The target is a GAT domain-containing protein from Araneoidea.

Target sequence: MDADKIKNKRKALKNSATKFVNNLDVSLDSETNVNHLEILYNQLIEKINSLKIADNELLNVIEAKDIEKEVDQAESYMENLISYKCKISQRIASLTPPVVPPVAYNSTNVPTSITQAAIQEPKPAIKLPKLTVNKFYGDHKN

Starting minibinder sequence: SQEIRARLRDAYRAKYRMVRYDPELRELFPKAFSAREYDDLARRFSLDPRAARRFRMIAMLLRQAS

The two are predicted to dock like this:
Amino acid sequence: MDADKIKNKRKALKNSATKFVNNLDVSLDSETNVNHLEILYNQLIEKINSLKIADNELLNVIEAKDIEKEVDQAESYMENLISYKCKISQRIASLTPPVVPPVAYNSTNVPTSITQAAIQEPKPAIKLPKLTVNKFYGDHKN
Amino acid sequence: SQEIRARLRDAYRAKYRMVRYDPELRELFPKAFSAREYDDLARRFSLDPRAARRFRMIAMLLRQAS
């Protein structure tokens, strides 16, 4: 197998993944369509898996003295890609209404309705960050 | 030779993951170490058997790959 062809394939996959996550940096906080976010999540997984295969192919053809450096660089890049899986998951979670206790609320909770608690709203997380007053239970410790 | 390379790749990946969560190891890495230096690291970390075994395996694999 030609090492230069393997290096070029891996570079193209890294460029594709980098463009993908750069677009996420621009658009993720404004995206509101959860189905689209799930598609993006799955597309990122596919890019990660393709890159893992290409990384293994490269490491089989480079000189042994270079393997440690290439592993360090590949693992660091991969960790960055994996961090974007977490960012997409966090965005999806912020758009999904929280589960709230039954309304004995409270009020709170909700809202009178429904007020708030639930409703609050990750949806405002992008436009209006806010603290929800809640009584847990009613303690909140940090 | 390709099997030795695959084992060395896997050993370096496991080392990368181990280093990520240990502040003492982070101060030493990233640095490319020779087989002899990995044997010295295994002795230095003799109270951490997982780290010591990993460093000895890397040293062995580096000698086999050379």
């Amino acid at each position: 197998m030609d090492a230069d062809k393997i290096k070029n394939k891996r570079k193209a996959l890294k460029n594709s993944a980098t463009k993908f996550v750069n677009n996420l940096d621009v658009s993720l906080d404004s995206e509101t369509n959860v189905n689209h976010l799930e598609i993006l999540y799955n597309q990122l997984i596919e890019k990660i898996n393709s890159l893992k295969i290409a990384d293994n192919e490269l490491l089989n053809v480079i000189e042994a003295k270079d393997i440690e450096k290439e592993v360090d660089q590949a693992e660091s890049y991969m960790e960055n890609l994996i961090s974007y899986k977490c960012k997409i998951s966090q965005r999806i979670a912020s758009l999904t209404p929280p589960v709230v206790p039954p309304v004995a609320y409270n009020s709170t909770n909700v809202p009178t309705s429904i007020t708030q608690a639930a409703i609050q709203e990750p949806k405002p997380a992008i436009k209006l960050p806010k603290l929800t007053v809640n009584k847990f239970y009613g303690d909140h410790k940090n | 030779s390709q099997e030795i390379r695959a084992r060395l790749r896997d050993a370096y990946r496991a080392k990368y993951r181990m280093v990520r969560y240990d502040p003492e190891l982070r101060e030493l890495f990233p640095k490319a170490f020779s087989a002899r230096e990995y044997d010295d690291l295994a002795r230095r970390f003799s109270l951490d058997p997982r780290a010591a075994r990993r460093f000895r395996m890397i040293a062995m694999l580096l000698r086999q790959a050379s």

Every structure and outcome described here is predicted, and none comes from a binding measurement.

## Trial 1: K15N

K15, on the binder's first helix, forms a salt bridge with target E68, and K15N replaces it with a shorter, neutral amide. Predicted affinity decreases sharply, so the starting design remains the parent sequence. The variant cannot be placed reliably on the target. A likely reason is that asparagine has neither the charge nor the reach to pair with the glutamate as lysine does.

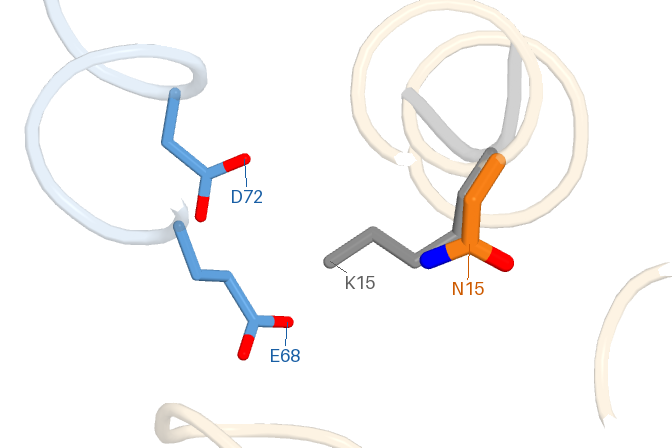
K15N laid onto the parent's pose near target E68 and D72, with the old side chain in gray, the new one in orange and target residues in blue. Each close-up shows one of several predicted models, with close polar atoms joined by dashes; a bond that most other predictions lack is treated as absent in the text.

## Trial 2: A6Y

A6Y puts a large aromatic side chain on helix 1, where the binder's alanine only grazes target N60. Predicted affinity increases, and the mutation joins the parent sequence. Y6 rests against target L59 and hydrogen-bonds to N60, while binder R5 and R9 gain contacts with target L59 and V71, respectively. The added packing appears to outweigh the loss of hydrogen bonds from binder Q2 to the target's N60 backbone and from binder R13 to target N56.

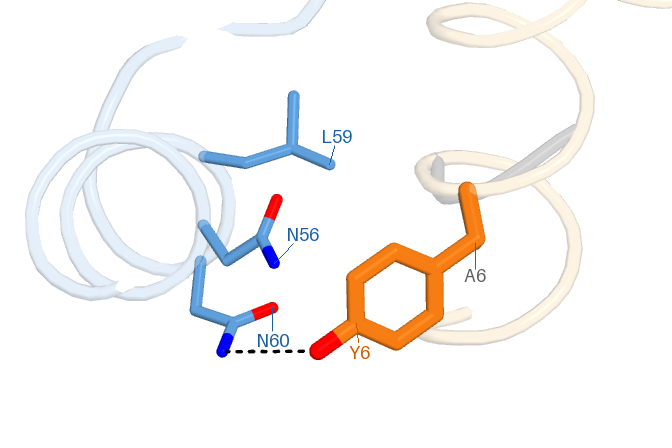
A6Y beside target N56, L59 and N60, with the old binder laid onto the new pose.

## Trial 3: K15Q

In the current parent sequence, binder K15 makes salt bridges with both E68 and D72 of the target. K15Q substitutes glutamine, an amide one carbon longer than asparagine. The result is a large decrease in predicted affinity, with no trustworthy model of the complex, and lysine stays. Since the extra length brings no rescue, positive charge is probably what this acidic spot requires.

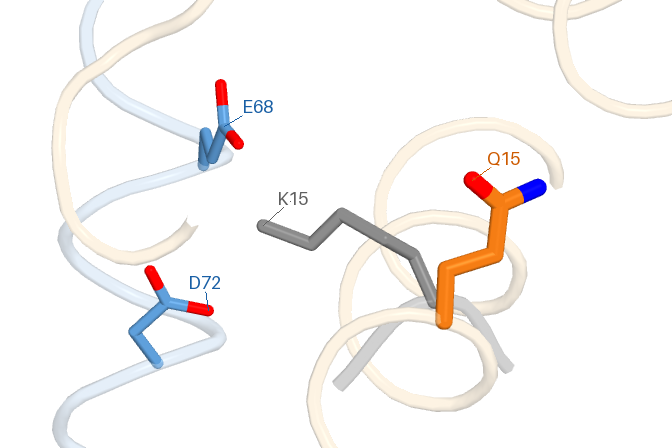
K15Q on the parent's pose, with target E68 and D72.

## Trial 4: E24L

Binder E24 lies in the loop after helix 1 and makes no lasting contact with the target. E24L trades its charge for a hydrophobic group. Predicted affinity decreases, and the mutation is dropped. L24 also stays clear of the target, and binder A32 even gains a contact with target E68, so the contacts do not explain the decrease.

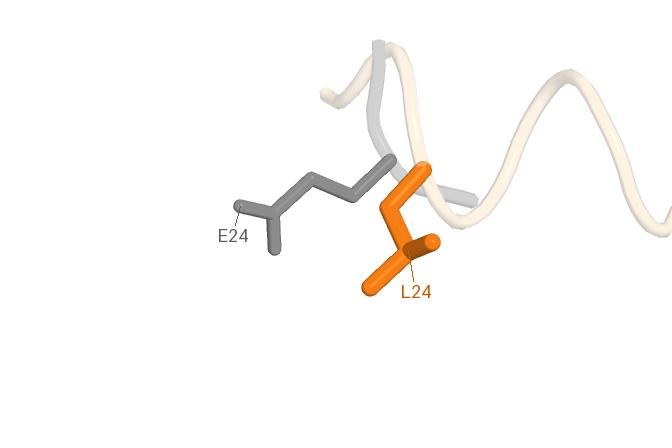
E24L with the old binder laid onto the new pose and no target residue near enough to draw.

## Trial 5: Y16R

Y16 on binder helix 1 lies across target D72, E75, S76 and E79, with a hydrogen bond to E79. Y16R exchanges the ring for a long, positively charged side chain. This increases predicted affinity, and the parent sequence now carries A6Y and Y16R.

R16 forms salt bridges with target D72 and E79, hydrogen-bonds to S76 and the D72 backbone, and lies against D72 and E75. Placing a positive charge among these carboxylates is the likely benefit. Elsewhere, binder L8 meets target I67, binder A32 meets target E68, and binder Y6 moves its packing from target L59 to N60. Binder R5 gives up its packing against target L59, and binder K15 loses its bridge to target D72.

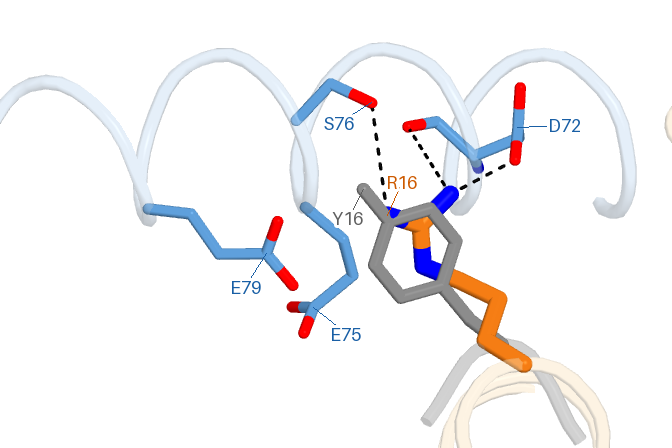
Y16R among target D72, E75, S76 and E79.

## Trial 6: R16H

R16H places histidine at the same binder position, where arginine spans target D72 and E79 and also contacts E75 and S76. Predicted affinity decreases steeply, so R16 is retained. No dependable bound arrangement emerges for the variant. Histidine is mostly uncharged at neutral pH and shorter than both arginine and tyrosine, so it may be unable to reproduce the contacts of either.

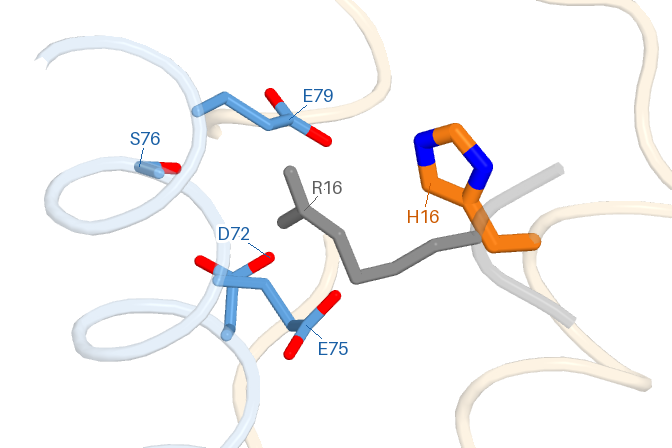
R16H on the parent's pose, facing target D72, E75, S76 and E79.

## Trial 7: R20I

At the end of helix 1, binder R20 forms a salt bridge with target E79. R20I substitutes a branched hydrocarbon. A large decrease in predicted affinity follows, and the parent sequence is kept. I20 scarcely reaches E79, the binder shifts, and its Y6 no longer packs against target N60. The salt bridge plausibly holds this end of the helix in place, which a nonpolar side chain facing a carboxylate would do poorly.

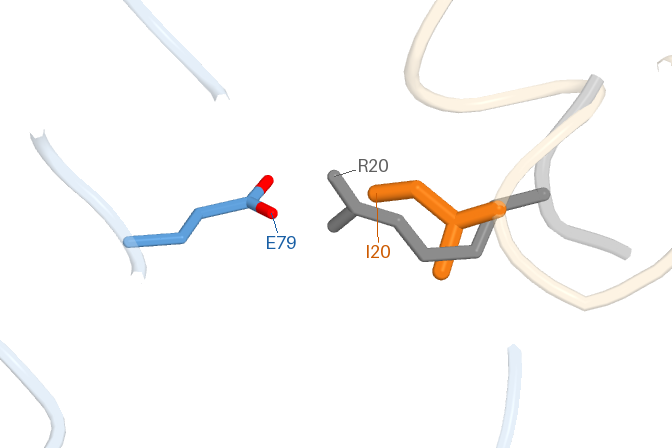
R20I near target E79, with the old binder laid onto the new pose.

## Trial 8: L8M

Binder L8, on helix 1, makes a hydrophobic contact with target I67. L8M keeps the position nonpolar but makes the side chain longer and unbranched. Predicted affinity decreases greatly, and leucine stays. M8 still touches I67, but the binder sits differently. Its Y6 packs against target L59 instead of N60, and its R16 and A32 lose their packing against target D72 and E68, respectively. Leucine's shape may help set how the helix lies.

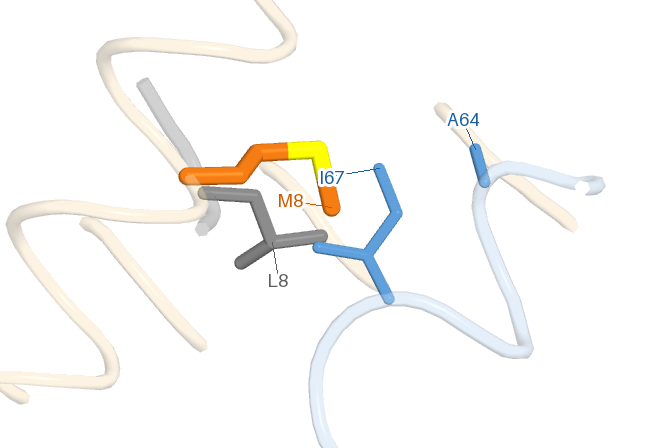
L8M next to target A64 and I67, with the old binder laid onto the new pose.

## Trial 9: P30G

P30 sits in the binder's loop between helices 1 and 2 and only brushes target D72. P30G replaces the most constrained residue with the most flexible. Predicted affinity increases, and P30G is carried forward with A6Y and Y16R. G30 is just as marginal a contact. Binder L62 now meets target A64, while binder R16 stops packing against target D72 but keeps the salt bridge. A freer loop may let the binder settle more comfortably, although the contacts at position 30 offer no direct explanation.

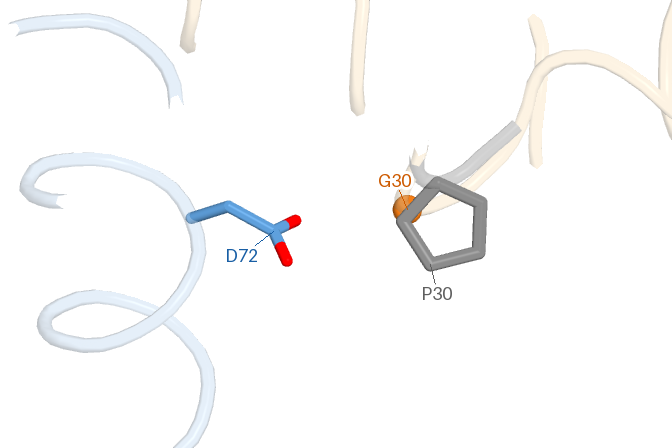
P30G near target D72, with the old binder laid onto the new pose.

## Trial 10: R17I

Although it is on helix 1, binder R17 has no steady partner on the target. R17I removes its positive charge. Predicted affinity is essentially unchanged, and the mutation is not adopted. I17 finds no partner either. The contrast with R20I suggests that an arginine's value depends on whether it actually reaches an acidic group.

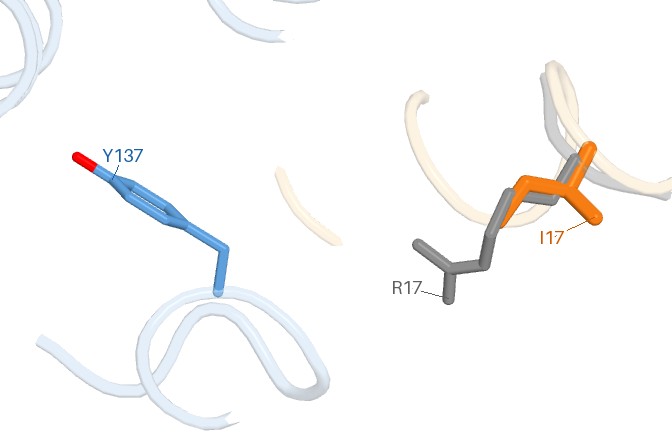
R17I shown with target Y137.

## Trial 11: L62Y

L62Y enlarges the leucine on binder helix 3 that rests on target A64. Predicted affinity holds about level, so the parent sequence keeps L62. Y62 preserves the A64 contact and extends to target K65. The position seems to have room for a ring, but the added contact brings no evident benefit.

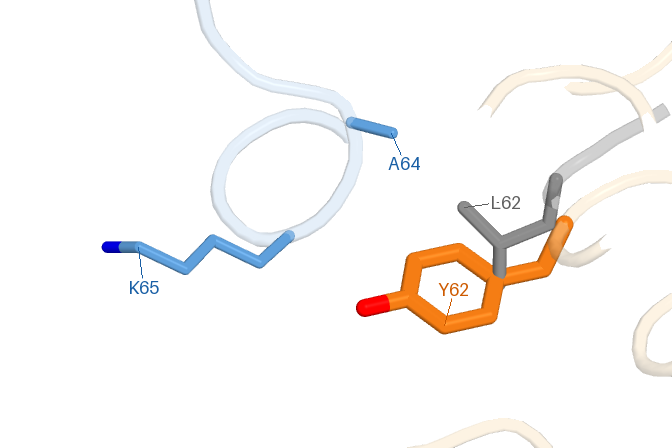
L62Y against target A64 and K65.

## Trial 12: V19A

Binder V19, late in helix 1, does not consistently touch the target. V19A trims it to a methyl group. Predicted affinity decreases sharply, and valine is retained. A19 is likewise out of contact, and binder L62 loses its hold on target A64. That alone hardly explains so large an effect. One possibility is that valine supports the binder's own fold and so positions the residues that do meet the target.

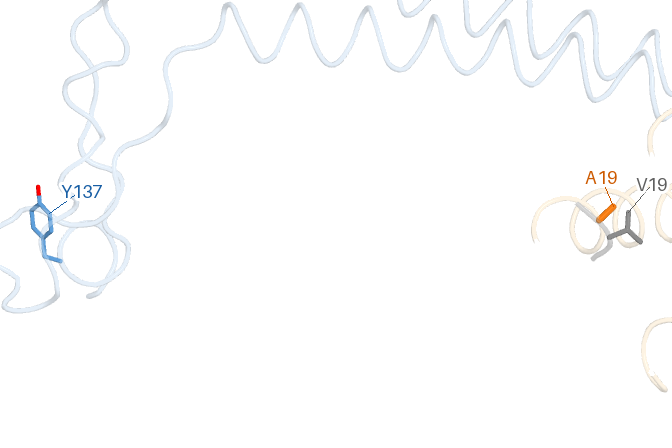
V19A shown with target Y137.

## Trial 13: R5M

Near the start of helix 1, binder R5 hydrogen-bonds to the backbone of target L59 and I62 and leans on I67. R5M keeps a long side chain but removes the guanidinium group. The decrease in predicted affinity is large, and R5 stays. The variant has no well-defined position on the target. Methionine could supply nonpolar contact but cannot donate hydrogen bonds from its side chain, which suggests that those bonds are an important anchor.

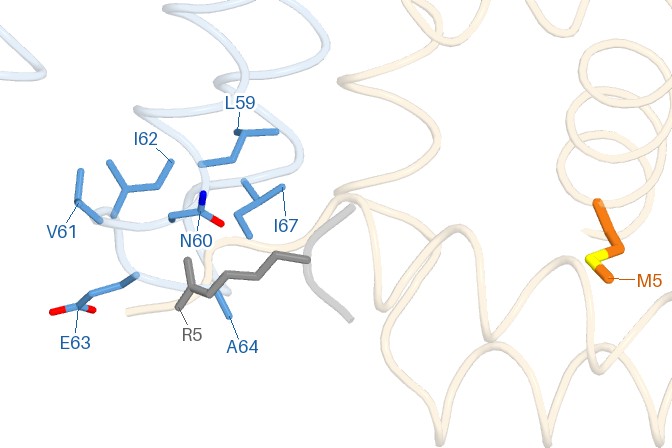
R5M on the parent's pose, with target L59 through A64 and I67.

## Trial 14: R9F

One helical turn along, binder R9 hydrogen-bonds to target N56 and lies against L59 and V71. R9F offers these residues an aromatic ring instead. Predicted affinity decreases substantially, leaving the parent sequence as it is. F9 keeps only the L59 contact, and the binder moves, separating its Y6 from target N56 and its L62 from target A64. Arginine probably suits this mixed surface because it combines a flexible nonpolar stem with a polar tip.

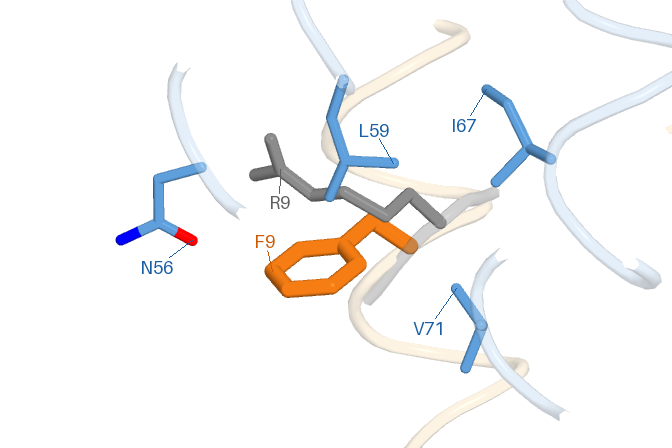
R9F with target N56, L59, I67 and V71, the old binder laid onto the new pose.

## Trial 15: R16T

Binder R16 still bridges target D72 and E79, touches E75 and hydrogen-bonds to S76. R16T puts a small polar residue in its place. Predicted affinity decreases heavily, and the mutation is discarded. No reliable complex is obtained. Threonine is short and neutral, and it is also less favorable in a helix. Taken together, the variants at this position suggest that it needs reach, which tyrosine and arginine both have, and gains further from positive charge.

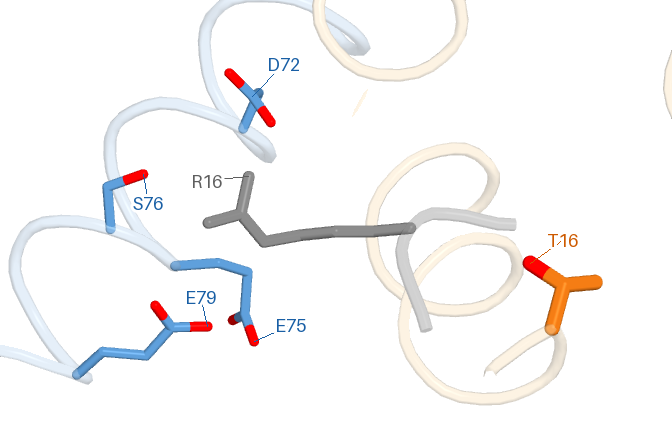
R16T on the parent's pose, opposite target D72, E75, S76 and E79.

## Trial 16: F33E

The binder's loop residue F33 hydrogen-bonds to target E68 through its backbone. F33E changes the side chain from aromatic to acidic. This brings a large decrease in predicted affinity, and F33 is kept. E33 makes no stable contact and the binder is displaced. Its A32 and Y38 lose their packing against target E68, and its L62 leaves target A64. The new carboxylate may repel E68, or the ring may be needed to shape the loop, and this trial cannot separate the two.

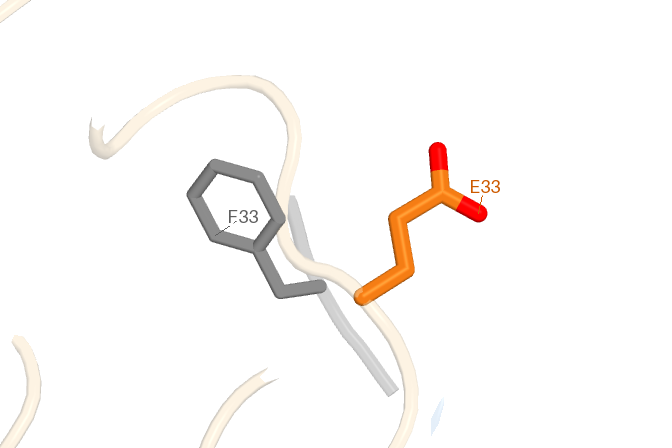
F33E with the old binder laid onto the new pose and no target residue close enough to show.

## Trial 17: Y21R

Just past helix 1, binder Y21 makes only glancing contact with target Y137. Y21R adds a positive charge to this loop. There is no appreciable change in predicted affinity, and the parent sequence stands. R21 has no persistent contact with the target, so the position probably lies too far outside the interface for either residue to contribute much.

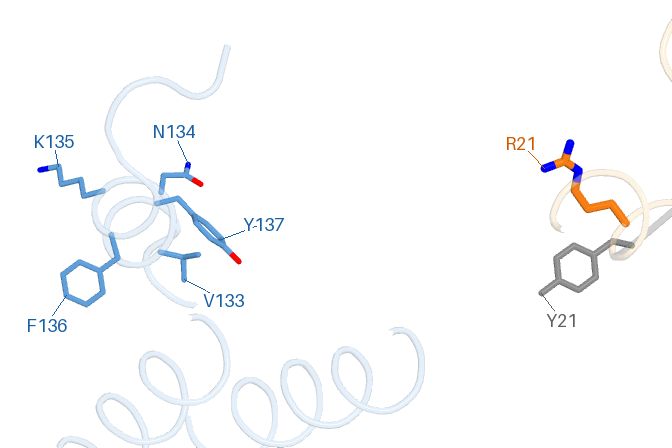
Y21R shown with target V133, N134, K135, F136 and Y137.

## Trial 18: Y12E

In the middle of helix 1, binder Y12 lies against target I67, E68 and V71. Y12E replaces the ring with a smaller, negatively charged side chain. Predicted affinity decreases steeply, and tyrosine stays. The variant finds no convincing placement on the target. Glutamate would cover I67 and V71 poorly and put a like charge beside E68, and both effects probably contribute.

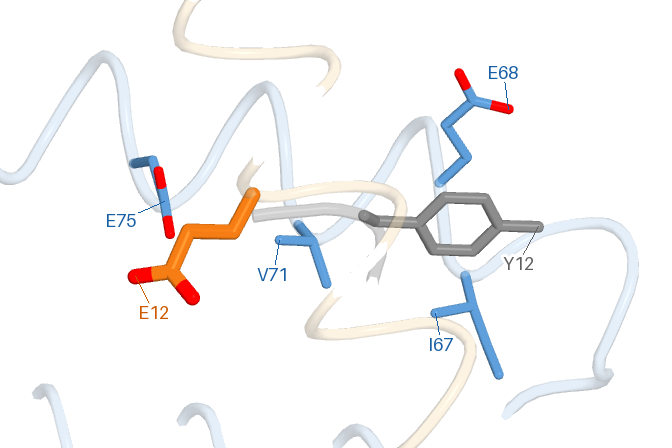
Y12E on the parent's pose, with target I67, E68, V71 and E75.

## What the target favors

The best design of the series carries A6Y, Y16R and P30G. Its predicted affinity is far higher than that of the starting design, and its interface is modelled with confidence.

Final sequence: SQEIRYRLRDAYRAKRRMVRYDPELRELFGKAFSAREYDDLARRFSLDPRAARRFRMIAMLLRQAS

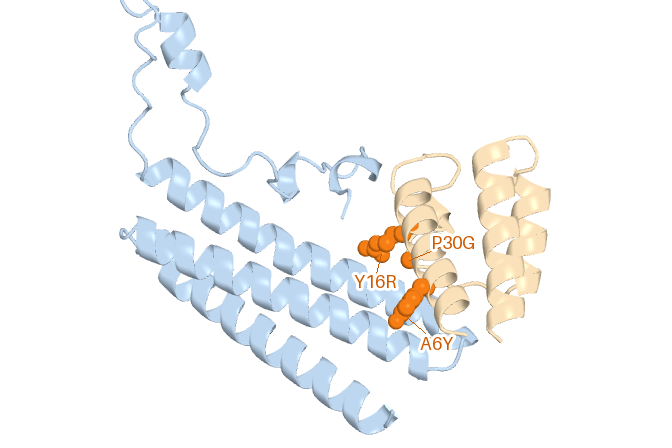
The whole final complex, with the target in pale blue, the binder in pale orange and the side chains that differ from the start as orange spheres.

The predictions favor a binder helix that meets the target's acidic stretch with long, positive side chains. Binder K15 pairs with target E68, R13 with E75, R16 with D72 and E79, and R20 with E79. Toward the helix's other end, they favor R5 for hydrogen bonds to the target's backbone, and Y6 and R9 for a mix of packing and polar contacts around target N56, L59 and N60. In between, binder L8 and Y12 cover the nonpolar patch of target I67 and V71. Beyond the direct contacts of this helix, the binder does better with V19, E24, a glycine at 30 and F33, whose backbone joins binder Y38 in engaging target E68.

The predictions argue against shorter neutral residues at binder positions 15, 16 and 20, acidic residues at 12 and 33, and nonpolar replacements for R5 or R9. Even the conservative L8M is disfavored. Positions 17, 21 and 62 each tolerate the one substitution tried, with no predicted gain in affinity.